Client: The target is a PilZ domain-containing protein from Gammaproteobacteria: MRQHSRFSFRHISSIQVTNRLNGEPMGYVADLSLGGLRLVAKQPLAVGGCYEMVLHVPGHGERVRQIEAVVICQWSRKDSRRDSFEMGFALDRPSAEFTAMVAEQLPRRRKVY

The starting antibody Fv, numbered sequentially along each chain, is: VH: QVQLQESGPGLVKPSETLSLTCTVSGFSISKSPWHWVRQAPGKGLEWLGVIDIRGNPIYNTPFTSRLTISVDTSKNQFSLKLSSVTAADTAVYYCARNYAATLGHWGQGTLVTVSS VL: EIVLTQSPDFQSVTPKEKVTITCRASQSVINSLHWYQQKPDQSPKLLIKHATTLESGIPSRFSGSGSGTDFTLTINSLEAEDAATYYCQQMYSTYWTFGQGTKLEIK

The predicted pose of the binder on its target:
Amino acid sequence: MRQHSRFSFRHISSIQVTNRLNGEPMGYVADLSLGGLRLVAKQPLAVGGCYEMVLHVPGHGERVRQIEAVVICQWSRKDSRRDSFEMGFALDRPSAEFTAMVAEQLPRRRKVY
Amino acid sequence: QVQLQESGPGLVKPSETLSLTCTVSGFSISKSPWHWVRQAPGKGLEWLGVIDIRGNPIYNTPFTSRLTISVDTSKNQFSLKLSSVTAADTAVYYCARNYAATLGHWGQGTLVTVSS
Amino acid sequence: EIVLTQSPDFQSVTPKEKVTITCRASQSVINSLHWYQQKPDQSPKLLIKHATTLESGIPSRFSGSGSGTDFTLTINSLEAEDAATYYCQQMYSTYWTFGQGTKLEIK
């Protein structure tokens, strides 16, 4: 996973996530990588569980892109200070749309040294 | 192919600690969560807990005071310790890999008998 | 805690019959319900994942249906090798649970 600043994470955190199968909110994205995402939510998801997510990615103007991803919960941590859960997910299968969206968020912030 | 093998003593005295190790080959233990499941003779399957890729365990509620699950990435192993055992802890113990949100790979299981 | 209740506990069946096993969850698990087969002295084997998806290498006579709280495993035209104990399992909640098992025997 490539590391970029908290500034990147704030822009990413506008991405809300819903469950594709029932439409319920799942939380918001705190971090993205080519192979997965980190989610913050009010309710825990099961470590080892598989989830079909719809990422609602702000686009140009007021348009919101909906990007589907199938992911497996790799870890979970309770943030007792905020009464929330932070969870890491890996893609269960490749997604070109997810990868393209991540590439849009990451390469523009790299500096050539 | 991913292979899992449980190892440890087959006989444990009451009040002592049951200790098992699962050795994983064909896959890096740090890349997925891992589970312990047991089955008392003639009984059903009982989920004990999971260890996540950061080494943080989640234990089934009845076991939270007695169970420890840990990982040793250098040996590609994860382990189970169950303290203060009684005859009720006699079971076949299985380790299992979390794959595609299921337990798709299981060890052969090892019988642990708790007896004086 | 999500309790899974299977029915029946035991069934004696004739080869080539259609067999139906049910699993009822105490609260909705959406489609996070999986089926395992366990033959005597063997580890459990995954049959059906996500309520309806047949695992690779499993014969097509096995099928799963249901969502929410009510799930069914069906074996169309039972074979002698299908004598085993069958378990449903949920992974919707933080604490995974198994059903109590359904044992199938051949008459």

Consultant: All structures and binding effects discussed here are computed predictions, not measurements.

Client: What does asparagine in place of VH Ile53 do?

Consultant: The isoleucine rests against target Gln74 and Trp75, with a backbone-to-backbone hydrogen bond to Gln74. The mutation is predicted to destabilize the complex greatly. No reliable binding arrangement emerges, perhaps because asparagine cannot reproduce the isoleucine's packing.

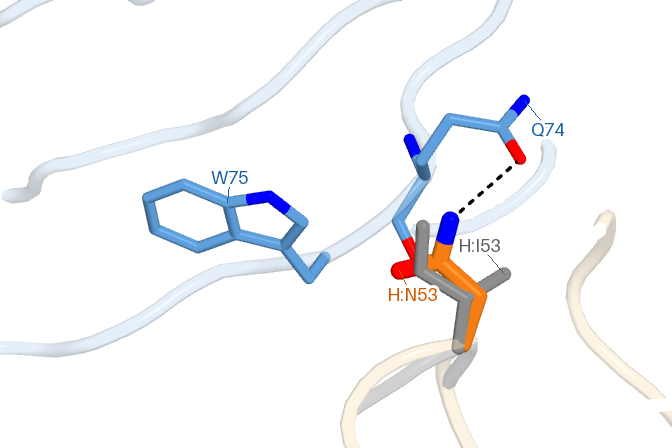
Asparagine (orange) in place of VH Ile53 (gray), with target Gln74 and Trp75 (blue). The close-ups each come from a single predicted structure, whose polar contacts are dashed; the description keeps to bonds found in a majority of the models.

Client: And phenylalanine in place of VL Tyr92?

Consultant: The tyrosine only grazes target Ala46 and Tyr51. Predicted stability is about the same. Phenylalanine grazes the same pair, suggesting the hydroxyl matters little, and the start remains the reference.

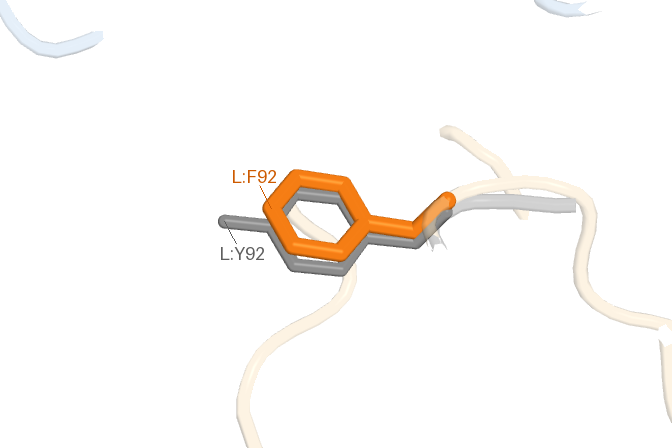
Phenylalanine in place of VL Tyr92.

Client: What about serine in place of VH Asp52?

Consultant: The aspartate lies against target Trp75. Serine is predicted to destabilize the complex severely. The model cannot place this variant with confidence; the shorter reach or lost charge may be responsible.

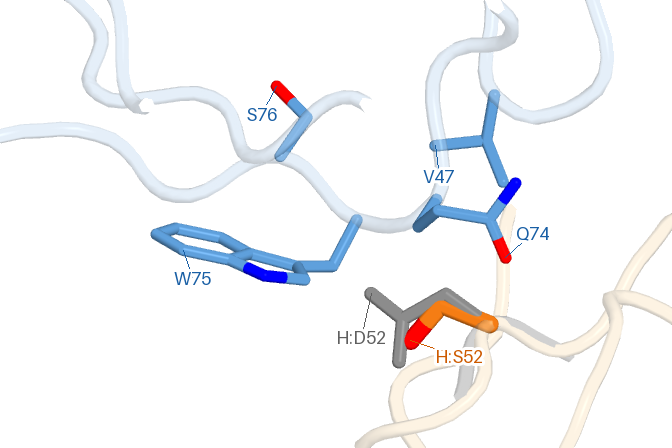
Serine in place of VH Asp52, with target Val47, Gln74, Trp75 and Ser76.

Client: How does isoleucine in place of VH Ala101 fare?

Consultant: The alanine's methyl group meets target Cys50. A large destabilization is predicted, with no dependable docking. Isoleucine is probably too bulky for this spot.

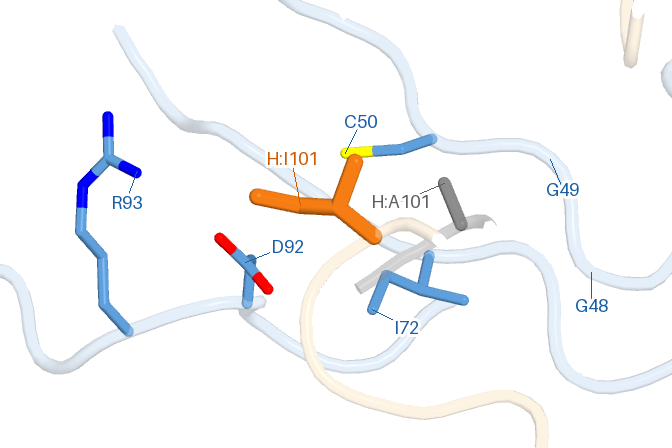
Isoleucine in place of VH Ala101, with target Gly48, Gly49, Cys50 and Ile72.

Client: And arginine in place of VH Ala100?

Consultant: That alanine hardly reaches target Ile72 and Asp92. Arginine is predicted to stabilize the complex, and this variant becomes the reference. The long, positive side chain forms a salt bridge with Asp92, which apparently outweighs repulsion from nearby target Arg93. VH Asp52 also gains contact with target Val47.

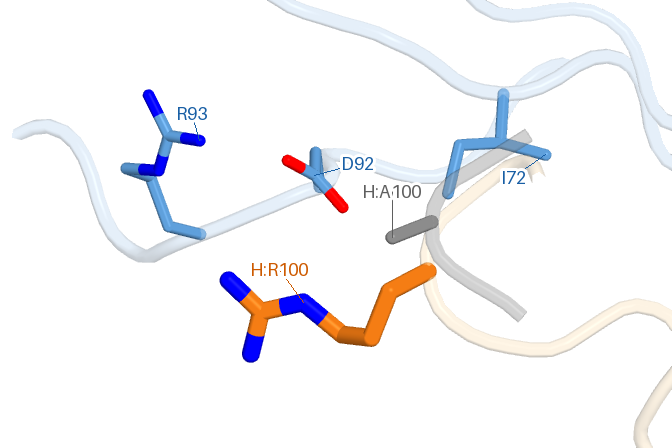
Arginine in place of VH Ala100, with target Ile72, Asp92 and Arg93.

Client: What happens with leucine in place of VH Asp52?

Consultant: In the reference, the aspartate touches target Val47 and Trp75 and hydrogen-bonds to the backbone of Ser76. Leucine is predicted to destabilize the complex greatly, leaving its geometry uncertain. A hydrocarbon side chain cannot make that bond, which may contribute.

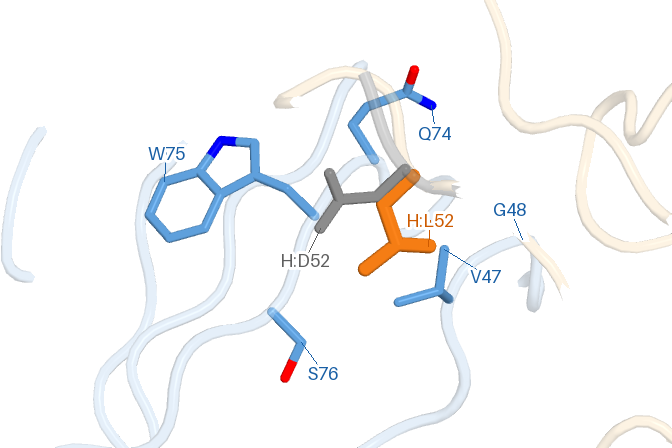
Leucine in place of VH Asp52, overlaid on the reference pose, with target Val47, Trp75 and Ser76.

Client: And valine in place of VL Thr94?

Consultant: The threonine skims the target loop at Pro44, Leu45 and Ala46. The prediction is a more stable complex, so valine is carried forward. It settles against Pro44, while VH Arg100 adds packing against target Asp92. Exchanging a hydroxyl for a methyl likely suits this nonpolar loop.

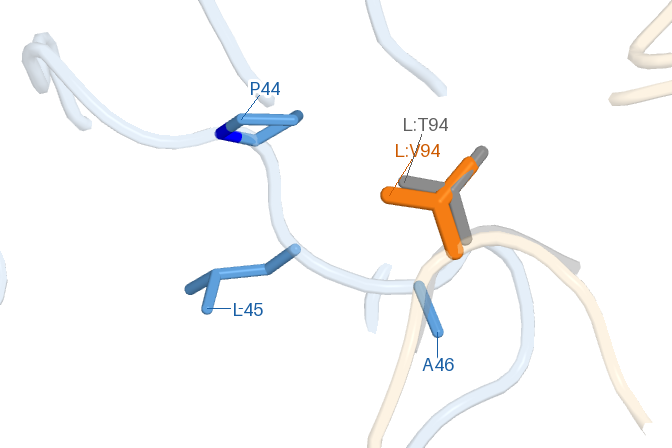
Valine in place of VL Thr94, with target Pro44, Leu45 and Ala46.

Client: What about valine in place of VH Ala101?

Consultant: The alanine still sits against target Cys50. Valine is predicted to destabilize the complex. It keeps that contact, but packing is lost between VH Arg100 and target Asp92, and between VL Met91 and target Gly49. As with isoleucine, extra bulk seems to disturb a close fit.

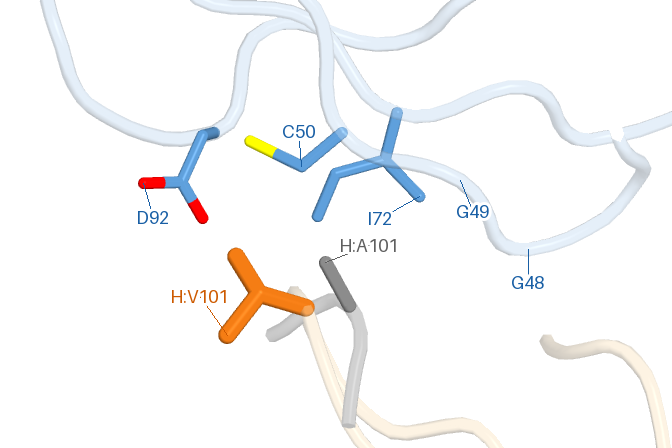
Valine in place of VH Ala101, with target Gly49, Cys50 and Asp92.

Client: And asparagine in place of VH Asp52?

Consultant: The aspartate contacts target Val47, Trp75 and the Ser76 backbone. Strong destabilization is predicted, without a trustworthy bound structure. Since asparagine is nearly the same size, all three replacements point to a need for the carboxylate itself.

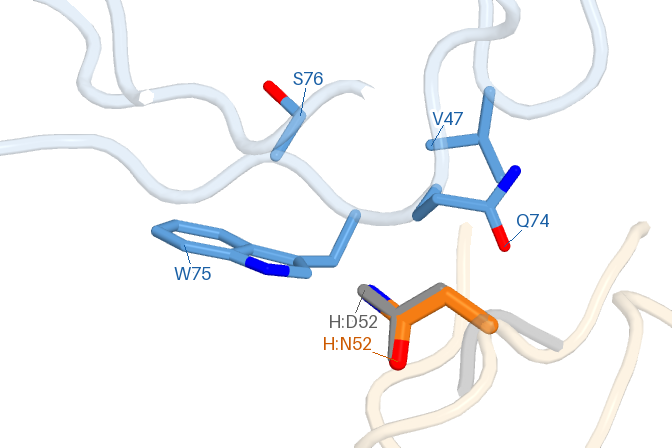
Asparagine in place of VH Asp52, with target Val47, Trp75 and Ser76.

Client: How about methionine in place of VH Arg100?

Consultant: The arginine presses against target Asp92 and pairs with its charge. This mutation is predicted to destabilize the complex. Methionine merely brushes target Ile72 and Asp92, so arginine's advantage probably depends on charge as well as length.

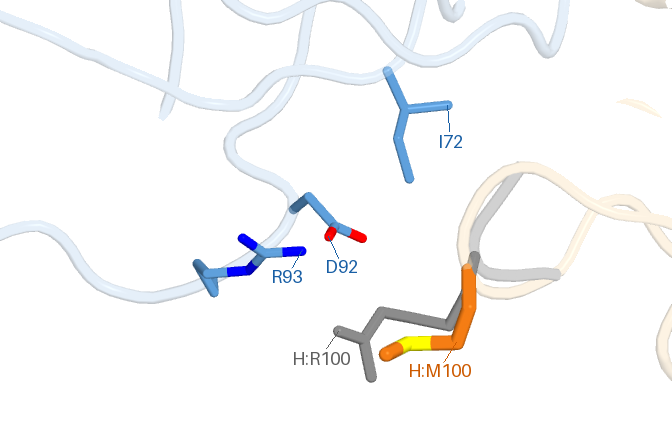
Methionine in place of VH Arg100, with target Ile72, Asp92 and Arg93.

Client: What does tyrosine in place of VH Arg54 do?

Consultant: The arginine leans on target Trp75, near the similarly charged target Arg6. Tyrosine is predicted to destabilize the complex. It still meets Trp75, but VH Arg100 loses its packing against target Asp92. The local contacts offer no clear explanation.

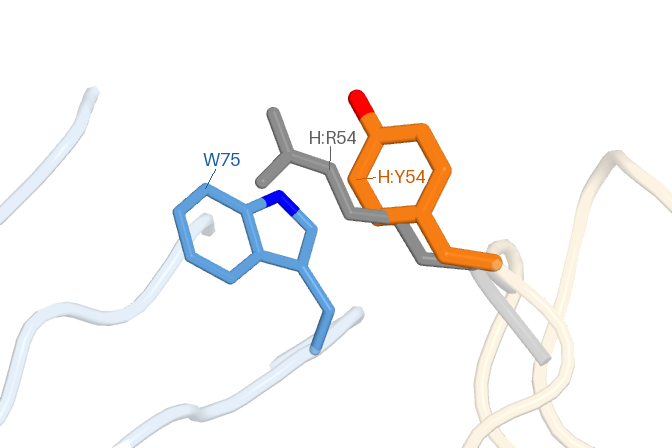
Tyrosine in place of VH Arg54, with target Trp75.

Client: And phenylalanine in place of VH Val50?

Consultant: The valine nestles against target Val47. The complex is predicted to be far less stable, and no convincing pose results. The aromatic ring likely overfills the available space.

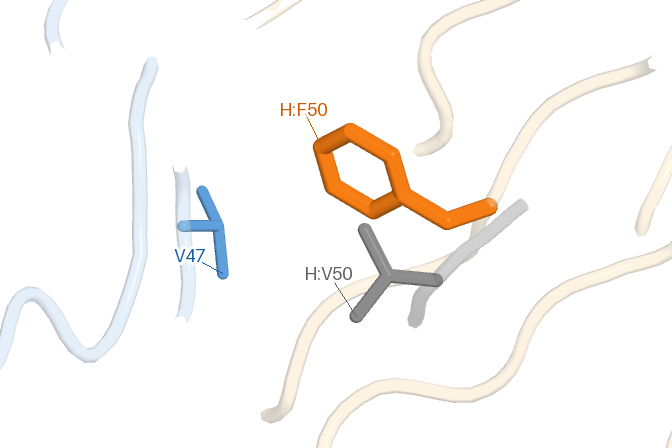
Phenylalanine in place of VH Val50, with target Val47.

Client: What about leucine in place of VL Ile30?

Consultant: The isoleucine touches target loop residues Leu21 and Asn22. Leucine is predicted to stabilize the complex and joins the reference. Its partners are unchanged, so the contacts do not explain the gain, though its different branching may fit better.

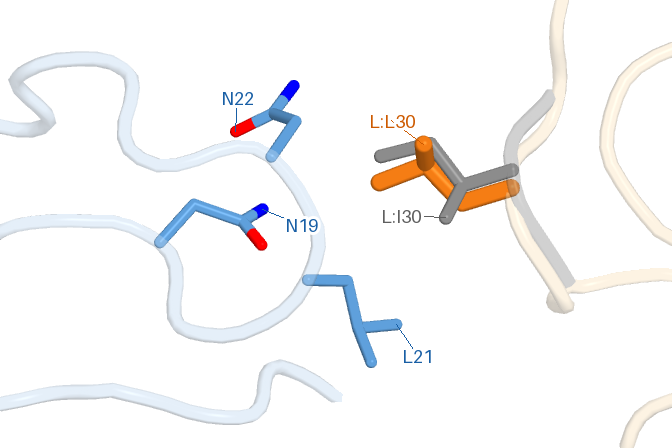
Leucine in place of VL Ile30, with target Asn19, Leu21 and Asn22.

Client: And asparagine in place of VL Met91?

Consultant: The methionine covers target Gly48 and Gly49. Predicted stabilization makes this variant the reference. Asparagine only lightly contacts those glycines and target Ala46 and Tyr51. However, VL Trp96 gains a hydrogen bond to the target Val47 backbone and VH Ala101 reaches Gly49, although VH Arg100 loses packing against target Asp92. The smaller residue may let its neighbors settle closer.

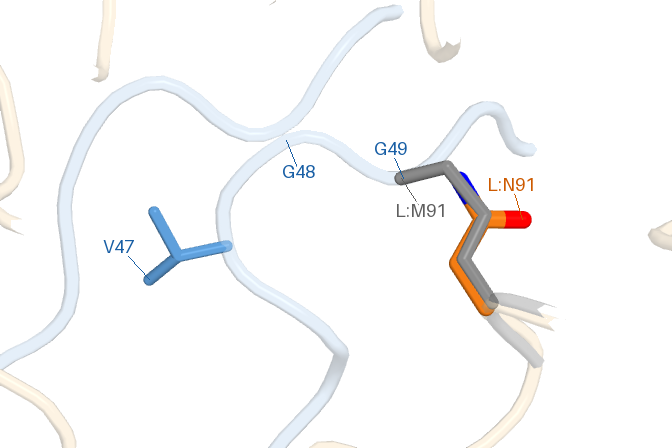
Asparagine in place of VL Met91, with target Val47, Gly48 and Gly49.

Client: How does alanine in place of VL Val94 fare?

Consultant: The valine now touches target Pro44 and Leu45. Predicted stability hardly changes, so valine stays. Alanine retains Pro44, VL Tyr92 gains contact with target Tyr51, and VH Ala101 loses target Gly49. Given the threonine comparison, nonpolar character may matter more here than size.

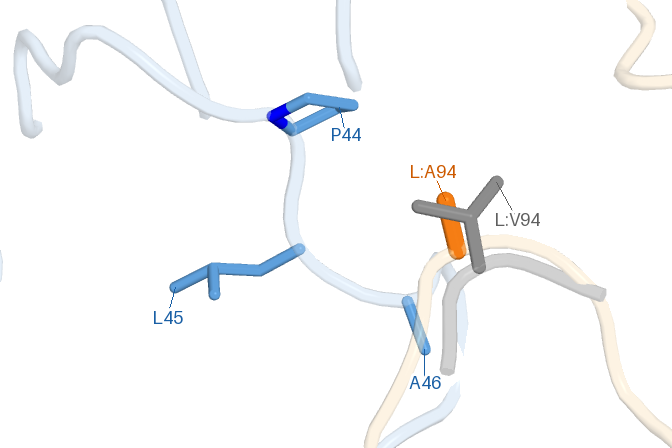
Alanine in place of VL Val94, with target Pro44, Leu45 and Ala46.

Client: And aspartate in place of VH Arg54?

Consultant: The arginine lies against target Trp75. The mutation is predicted neither to stabilize nor to destabilize the complex appreciably, and is not kept. Aspartate also meets Trp75, suggesting that charge is not decisive here.

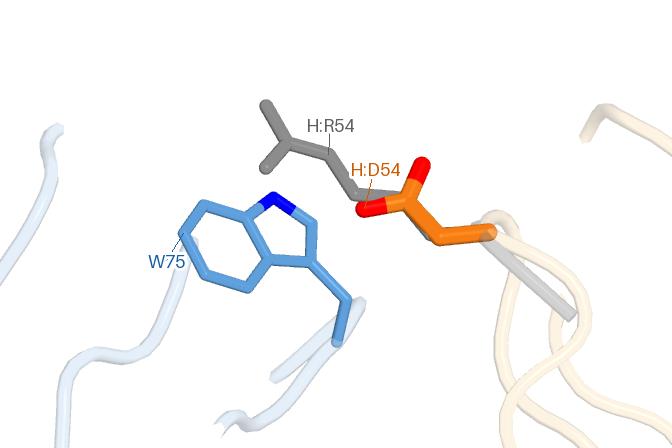
Aspartate in place of VH Arg54, with target Trp75.

Client: What happens with threonine in place of VH Ile53?

Consultant: The isoleucine contacts target Gln74 and Trp75 and shares a backbone hydrogen bond with Gln74. The predicted effect is roughly neutral, so isoleucine stays. Threonine keeps both Gln74 interactions and adds a hydrogen bond to its backbone, but loses Trp75, while VH Ala101 loses target Gly49. Unlike asparagine, threonine shares isoleucine's beta branching, which may preserve the local shape.

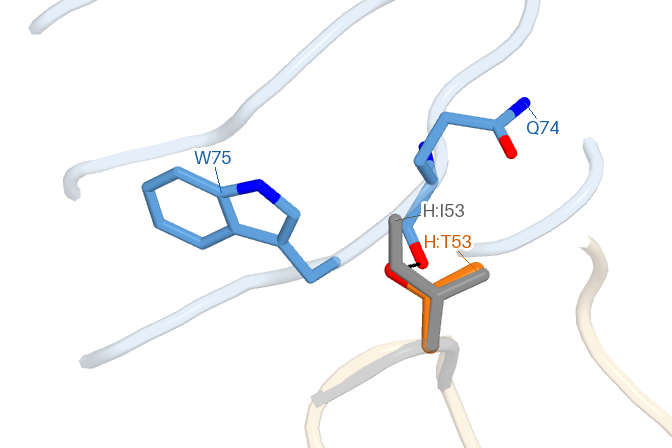
Threonine in place of VH Ile53, with target Gln74 and Trp75.

Client: And phenylalanine in place of VH Arg54?

Consultant: The arginine's partner is again target Trp75. Stability is predicted to be essentially unchanged, and the reference stands. Phenylalanine keeps that contact, while VH Asp52 loses target Val47. Why tyrosine fares worse is unclear, though its reference is different.

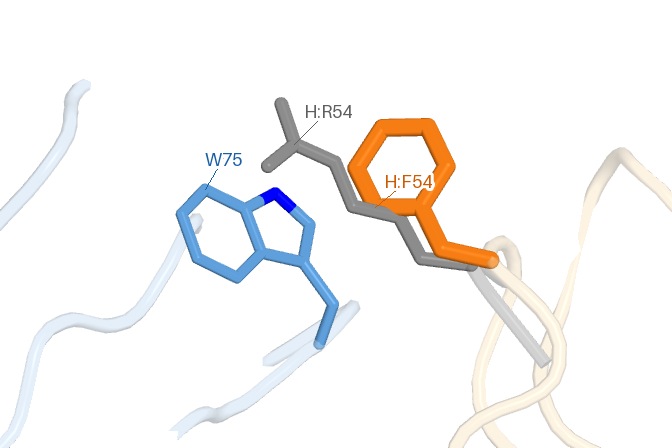
Phenylalanine in place of VH Arg54, with target Trp75.

Client: Which design is best overall?

Consultant: The one combining VH Arg100 with VL Leu30, Asn91 and Val94. Its interface is confidently modelled, and its complex is predicted to be far more stable than the starting one: VH: QVQLQESGPGLVKPSETLSLTCTVSGFSISKSPWHWVRQAPGKGLEWLGVIDIRGNPIYNTPFTSRLTISVDTSKNQFSLKLSSVTAADTAVYYCARNYRATLGHWGQGTLVTVSS VL: EIVLTQSPDFQSVTPKEKVTITCRASQSVLNSLHWYQQKPDQSPKLLIKHATTLESGIPSRFSGSGSGTDFTLTINSLEAEDAATYYCQQNYSVYWTFGQGTKLEIK

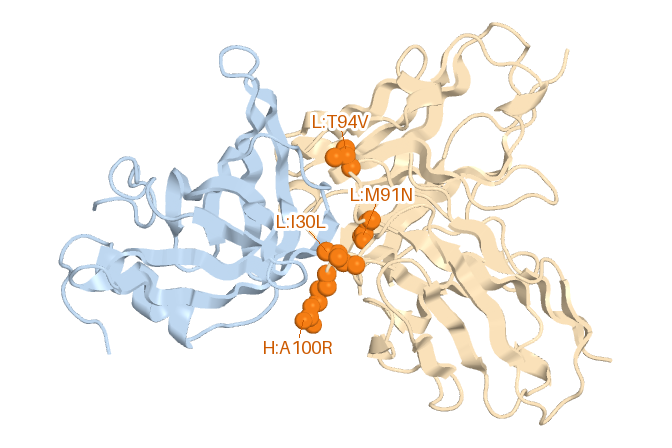
The final complex, with the target pale blue, the binder pale orange and side chains that differ from the start as orange spheres.

Client: What does this target want from a binder?

Consultant: The predictions favor a close fit around target Val47 to Cys50. VH Pro33, Val50 and Ile58 surround Val47, VH Asn98 and VL Trp96 hydrogen-bond to this segment's backbone, and VH Ala101 and VL His50 meet Cys50. Along the target strand from Gln74 to Ser76, they favor aspartate at VH 52 and a beta-branched residue at VH 53, while VH 54 accepts several chemistries.

Elsewhere, they favor arginine at VH 100 opposite target Asp92, leucine at VL 30, a small nonpolar residue at VL 94, and asparagine over methionine at VL 91. They argue against enlarging VH Val50 or Ala101, replacing VH Asp52, removing the charge at VH 100, and putting asparagine at VH 53 or tyrosine at VH 54.